User: An arginine on one of the target's helices sits at this site, with more arginines nearby. The target is a transcriptional regulator from Nocardia, possibly just one domain, and the design is a 67-residue minibinder.

Target: MRGALHLRGAILAARAADGDAAEAHLGEARGIASAIGPTRFRHYGTGFRPSNVDIHSVAVPVELSDGTTAISRAAKIHLPVSVAPSRAGHHFIDLSRAWLLHGDRQRALLTLQQARVVAPELTRGHPQVHETVRVLAHARRGTDDLARFATWAGVRI

Starting binder: MDEAFRYVDGARDIEEMAERLQDAFELFQRAYERGNERAEDDFEDLLDRLVDRYPPSVILALIKRFP

How do they meet?

Expert: That arginine, R8, and the target's R87 face acidic residues on binder helix 3. Binder helix 4 meets target L5 and L12, while helix 2 reaches target M1 and the loop around G45. All structures, and all verdicts on whether binding improves, are computed rather than measured. Each round makes swaps in the incumbent, the best binder so far; the partners they touch are target residues.

User: What does L21I/Q22L/L47V/P67R do? L21 touches target M1, Q22 grazes it, L47 lies against A4 and R8, and P67 brushes R2.

Expert: Predicted affinity is lower, and no reliable complex emerges. The shorter valine may leave a gap by A4, though any of the four swaps could be responsible.

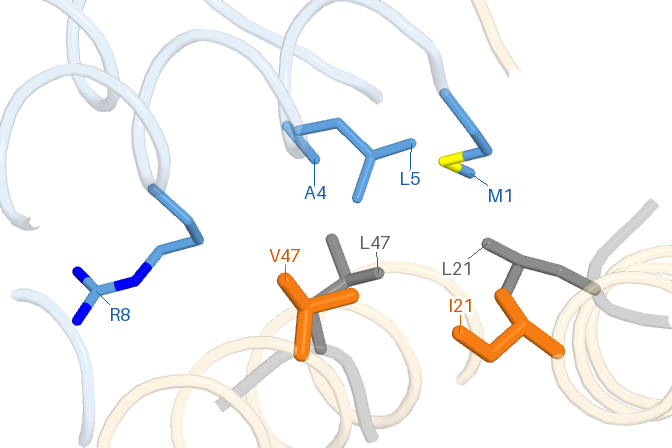
L47V and L21I near target M1, A4 and R8, with old side chains gray, new ones orange and target residues blue. Here and below, any dashes link polar atoms that lie close in one sampled model; only those that persist from model to model count as bonds in the text.

User: And E44Y/L47D? E44 forms salt bridges with target R8 and R87, and L47 covers A4 and R8.

Expert: This is expected to be a weaker binder, with its placement uncertain. Tyrosine gives up the charge pairing, while aspartate probably suits a greasy contact poorly.

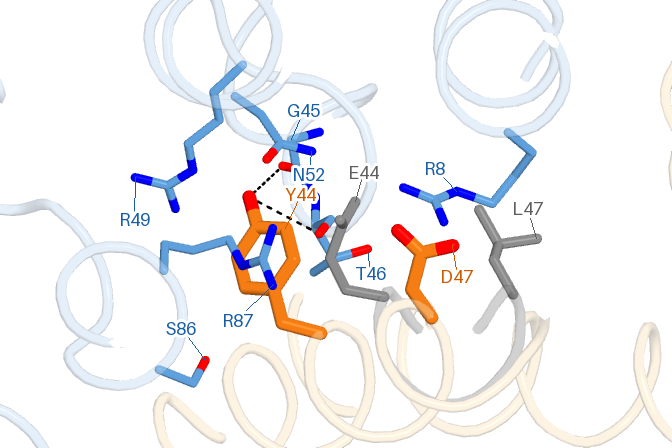
E44Y and L47D near target R8 and R87.

User: What about D41V/E44D/L47Y/V51I? D41 bonds to target S86 and R87, E44 bridges R8 and R87, L47 meets A4 and R8, and V51 meets R8 and L12.

Expert: Predicted affinity decreases, and the model cannot settle on an arrangement. Removing one acid, shortening another and enlarging two hydrophobic residues may each spoil the fit.

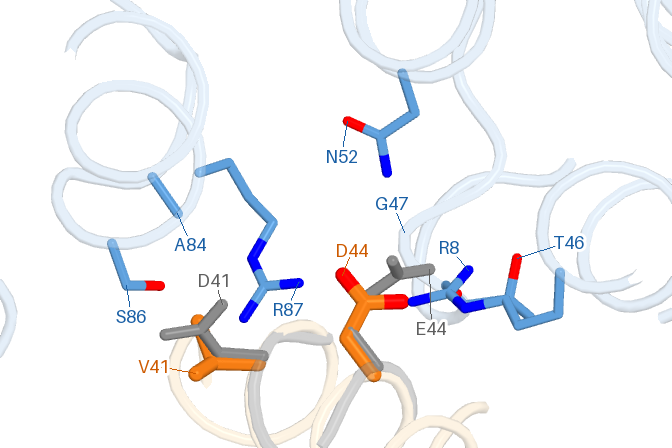
E44D and D41V, overlaid on the earlier pose, near target R8, S86 and R87.

User: Take D48Y alone. D48 pairs with both target R8 and R87.

Expert: It is predicted to weaken binding, leaving no dependable pose. A bulky neutral ring presumably cannot replace a carboxylate between two positive charges.

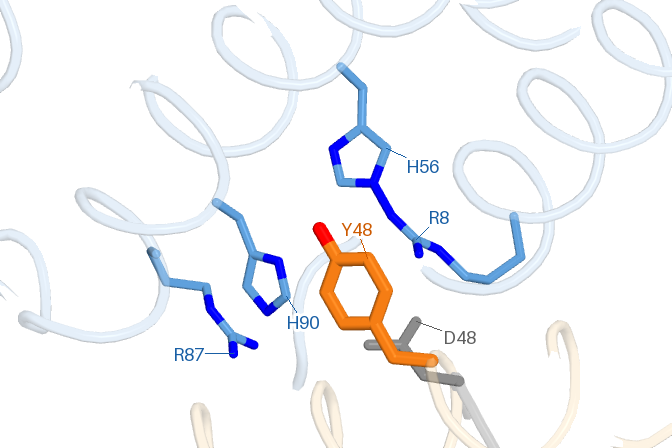
D48Y near target R8 and R87.

User: How does E40G/V51A fare? E40 touches target G47 and pairs with R49; V51 rests on R8 and L12.

Expert: Predicted affinity is lower, with the docking unresolved. Both swaps strip away contacting atoms, and glycine may also loosen the helix.

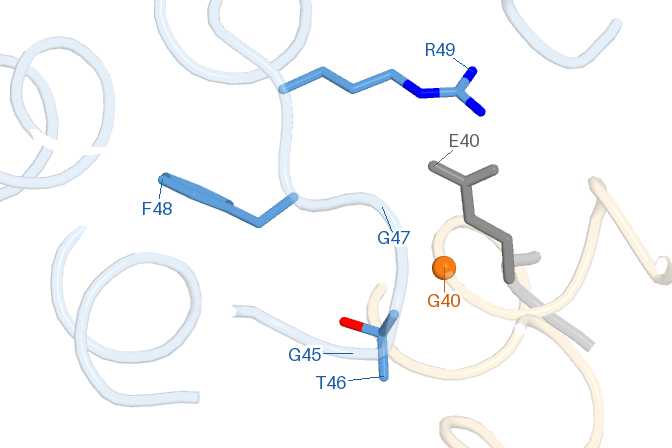
E40G near target G47 and R49.

User: Consider Y32F/E40R/E44L/L60I. Y32 and E40 bond to target R49, E44 to R8 and R87, and L60 skims H25.

Expert: The variant is expected to bind more weakly, and its position is unclear. It sheds a hydroxyl and two acids and points arginine toward arginine, all plausible costs.

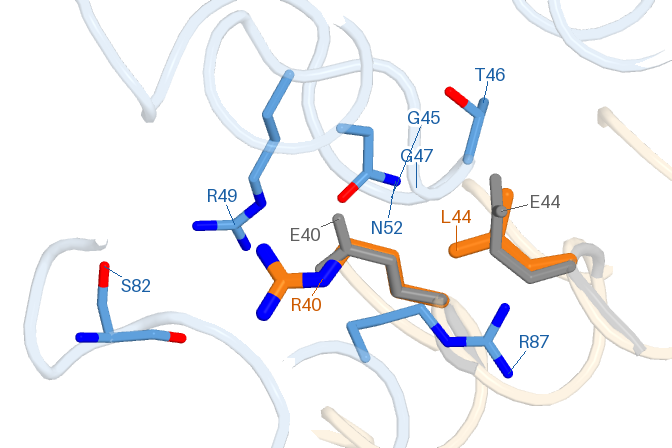
E40R and E44L, overlaid on the earlier pose, near target R49 and R87.

User: And D41N/D45Q/I63Y/P67Y? Both aspartates pair with target R87, I63 contacts L5 and H6, and P67 grazes R2.

Expert: Predicted affinity decreases, without a trustworthy complex. Neutralizing two partners of R87 could explain it, as could the added rings.

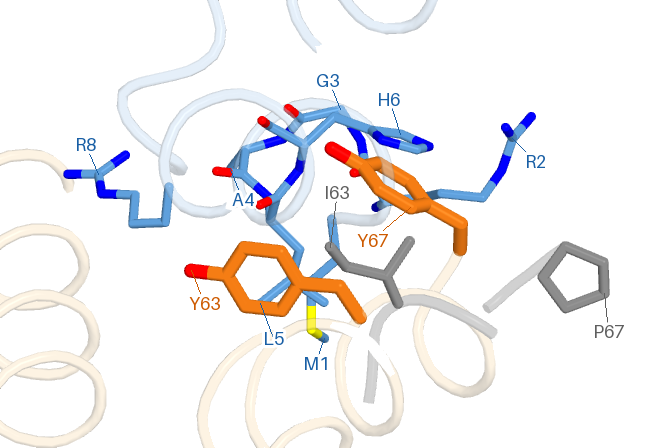
I63Y and P67Y, overlaid on the earlier pose, near target R2, L5 and H6.

User: What of E44Q/D52E/I59F/F66L? E44 bridges target R8 and R87, D52 has no regular partner, I59 touches L12, and F66 touches M1 and L5.

Expert: Predicted affinity is higher, so this becomes the incumbent. Q44 hydrogen-bonds to R8 and N52, E52 reaches R15 for a salt bridge, and F59 spreads over L5, R8 and L12. L66 keeps M1 and makes a backbone hydrogen bond with R2. Wider hydrophobic coverage and the new charge pair may help, but no swap can be credited alone.

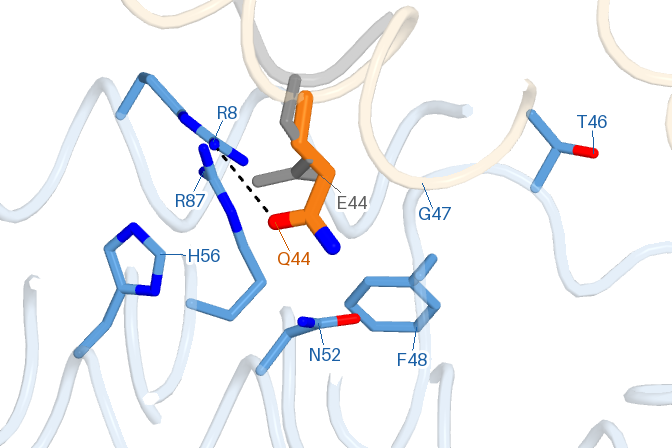
E44Q near target R8, N52 and R87.

User: What happens with L47R? The leucine lies against target A4 and R8.

Expert: Predicted affinity is far lower, and no convincing pose remains. This spot likely wants a snug hydrophobic side chain, and arginine brings positive charge beside R8.

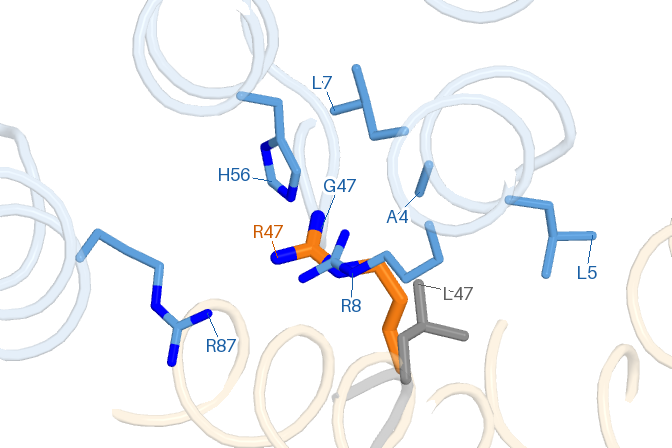
L47R, overlaid on the earlier pose, near target A4 and R8.

User: And D48N, at the aspartate bridging target R8 and R87?

Expert: It is predicted to weaken binding greatly, with no reliable placement. Asparagine is nearly the same size, so this result and D48Y together suggest that the charge matters.

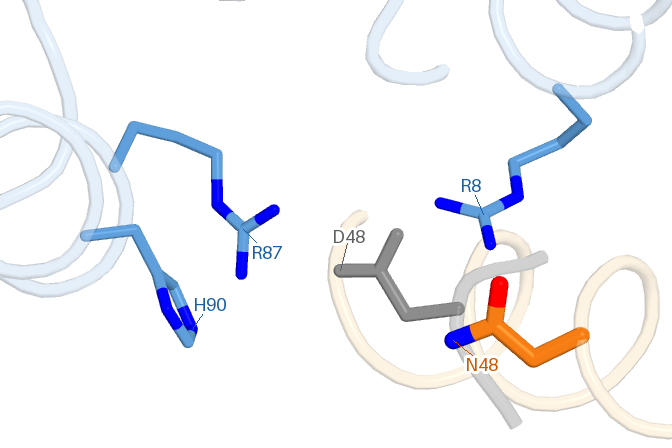
D48N near target R8 and R87.

User: How about Q29E? Q29 hydrogen-bonds to target H43 and T46 and touches Y44.

Expert: Predicted affinity is about the same, and the incumbent stays. E29 only skims G45 and T46, so those hydrogen bonds apparently add little.

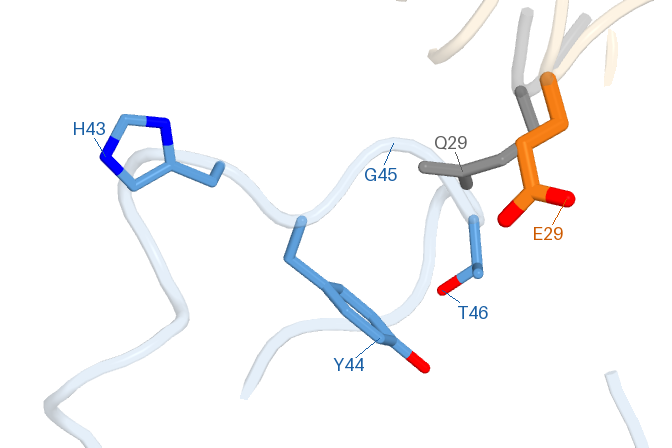
Q29E near target H43, Y44 and T46.

User: Take F28M/E40K/P56G/F59Y. F28 grazes target T46, E40 pairs with R49, P56 touches L12, and F59 covers L5, R8 and L12.

Expert: This is expected to be a much weaker binder, and its docking is uncertain. Lysine facing R49 and a hydroxyl in the leucine patch are both suspects.

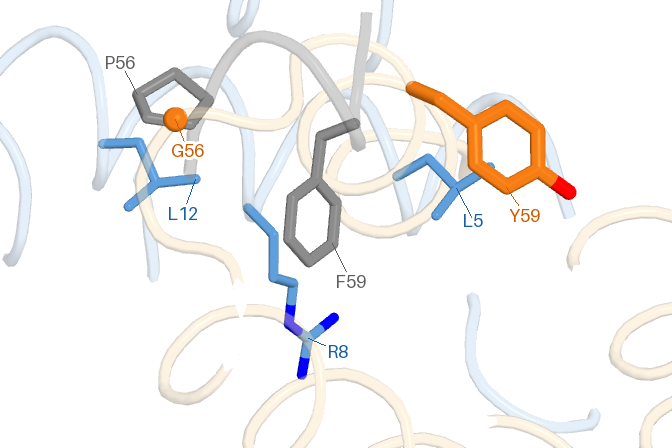
F59Y and P56G, overlaid on the earlier pose, near target L5, R8 and L12.

User: What does V51L do? The valine sits against target R8 and L12.

Expert: Predicted affinity decreases sharply, leaving no credible complex. The space may be fitted closely to valine, consistent with the earlier losses involving isoleucine and alanine, though those came with other swaps.

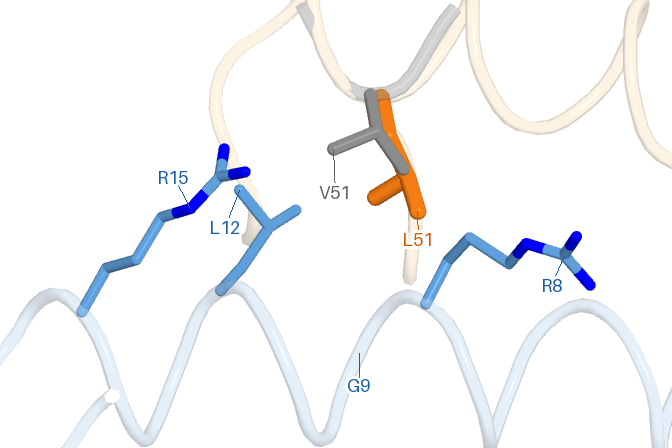
V51L, overlaid on the earlier pose, near target R8 and L12.

User: And E33R? The glutamate only brushes target H43.

Expert: It is predicted to strengthen binding greatly and becomes the incumbent. R33 merely skims H43 and Y44, which does not explain the gain. Nearby, binder Q29 and Y32 gain hydrogen bonds to the backbone of target G45 and F41, while a few contacts elsewhere disappear. Helix 2 may sit better against the loop.

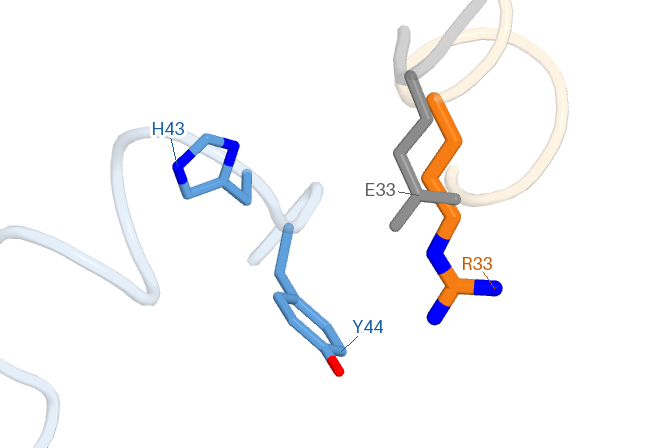
E33R near target H43 and Y44.

User: Consider E40A/Q44R/L62V/I63K. E40 bonds to target G47 and R49, Q44 to R8 and N52, L62 grazes L5, and I63 meets R2, L5 and H6.

Expert: Predicted affinity is much lower, with the arrangement unresolved. Losing an acid and adding two positive charges probably clashes with this arginine-rich surface.

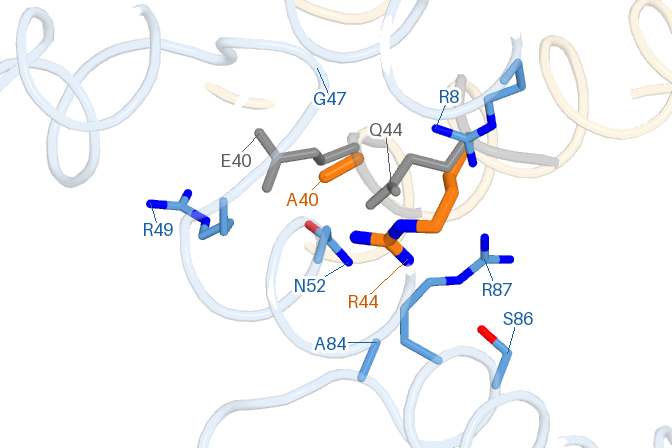
Q44R and E40A, overlaid on the earlier pose, near target R8, R49 and R87.

User: What about Q29R? Q29 now touches target G45 and hydrogen-bonds to its backbone.

Expert: Predicted affinity decreases. R29 lies against Y44 and G45 without that bond, and binder Y32 loses its bonds to the F41 and R42 backbone. Since glutamate was tolerated earlier, arginine's length or charge may be unsettling the neighbouring contacts.

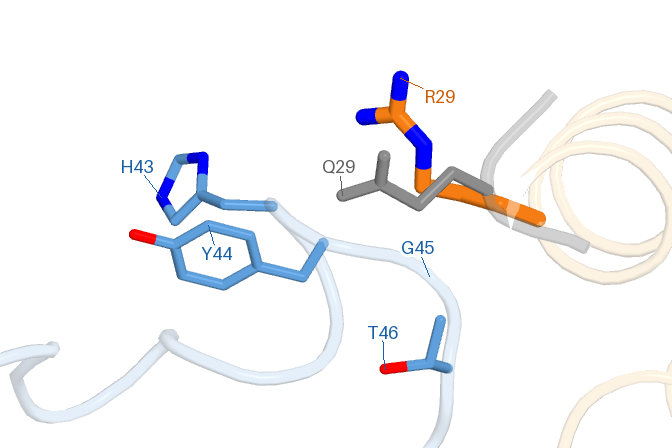
Q29R near target Y44 and G45.

User: And Q22D/Q44M? Q22 touches target M1, while Q44 bonds to R8 and N52 and rests on R87.

Expert: The pair is predicted to weaken binding severely, and no dependable pose appears. Methionine cannot replace glutamine's side-chain hydrogen bonds, although the aspartate may contribute too.

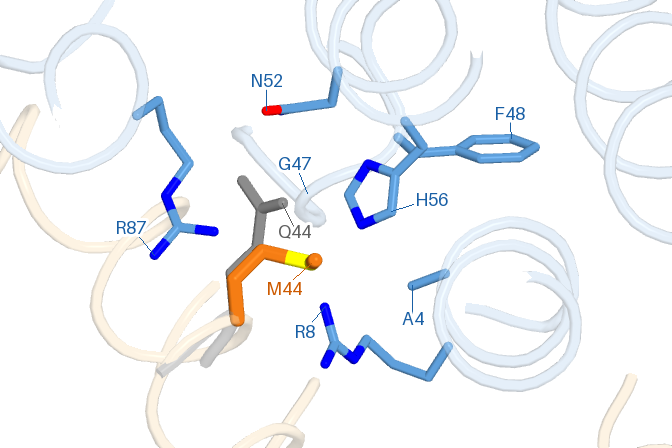
Q44M near target R8, N52 and R87.

User: How does F28Y/P56A fare? F28 has no consistent target contact, and P56 touches L12.

Expert: This is expected to be a stronger binder and becomes the incumbent. Y28 still has no regular partner, A56 only grazes L12, and binder Q44 loses a hydrogen bond to R8. The contacts do not explain the gain; an effect on the binder's own fold is possible.

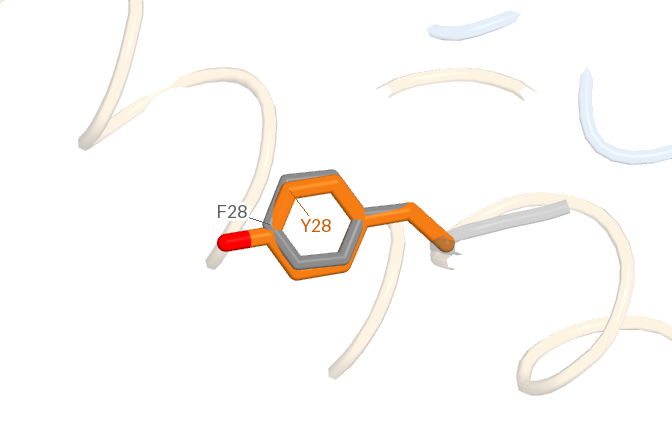
F28Y, with no target residue close enough to be drawn.

User: Which design is best overall?

Expert: That one, which carries F28Y/E33R/E44Q/D52E/P56A/I59F/F66L. Its predicted affinity is far higher than the starting design's, and its interface is modelled with confidence.

Final binder: MDEAFRYVDGARDIEEMAERLQDAFELYQRAYRRGNERAEDDFQDLLDRLVERYPASVFLALIKRLP

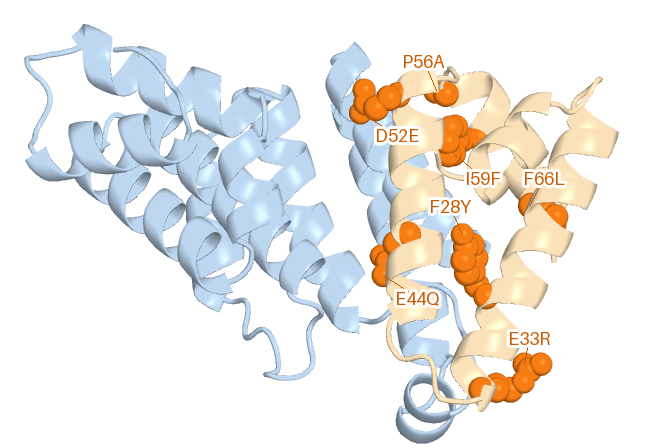
The final complex, with the target pale blue, the binder pale orange and side chains that differ from the start as orange spheres.

User: So what does this target want from a binder?

Expert: The predictions favor acids facing its arginines. The evidence is clearest for binder D48, between target R8 and R87. D41 and D45 also pair with R87, E40 with R49 and E52 with R15, though none is tested alone. Position 44 accepts a neutral glutamine that hydrogen-bonds to target N52.

They also favor closely fitted hydrophobic residues: binder L47 and V51 against target A4, R8 and L12, with F59 and I63 covering L5, and L21, F25, F43 and L66 around M1. At the target's loop, the favored set is binder Q29, Y32 and R33, the last for reasons its own contacts leave unclear.

The changes to avoid, by these predictions, are neutralizing binder position 48, putting arginine at 47 or 29, and enlarging V51 to leucine. Positive charge at 40 or 44 also looks unfavorable, though it appears only alongside other swaps.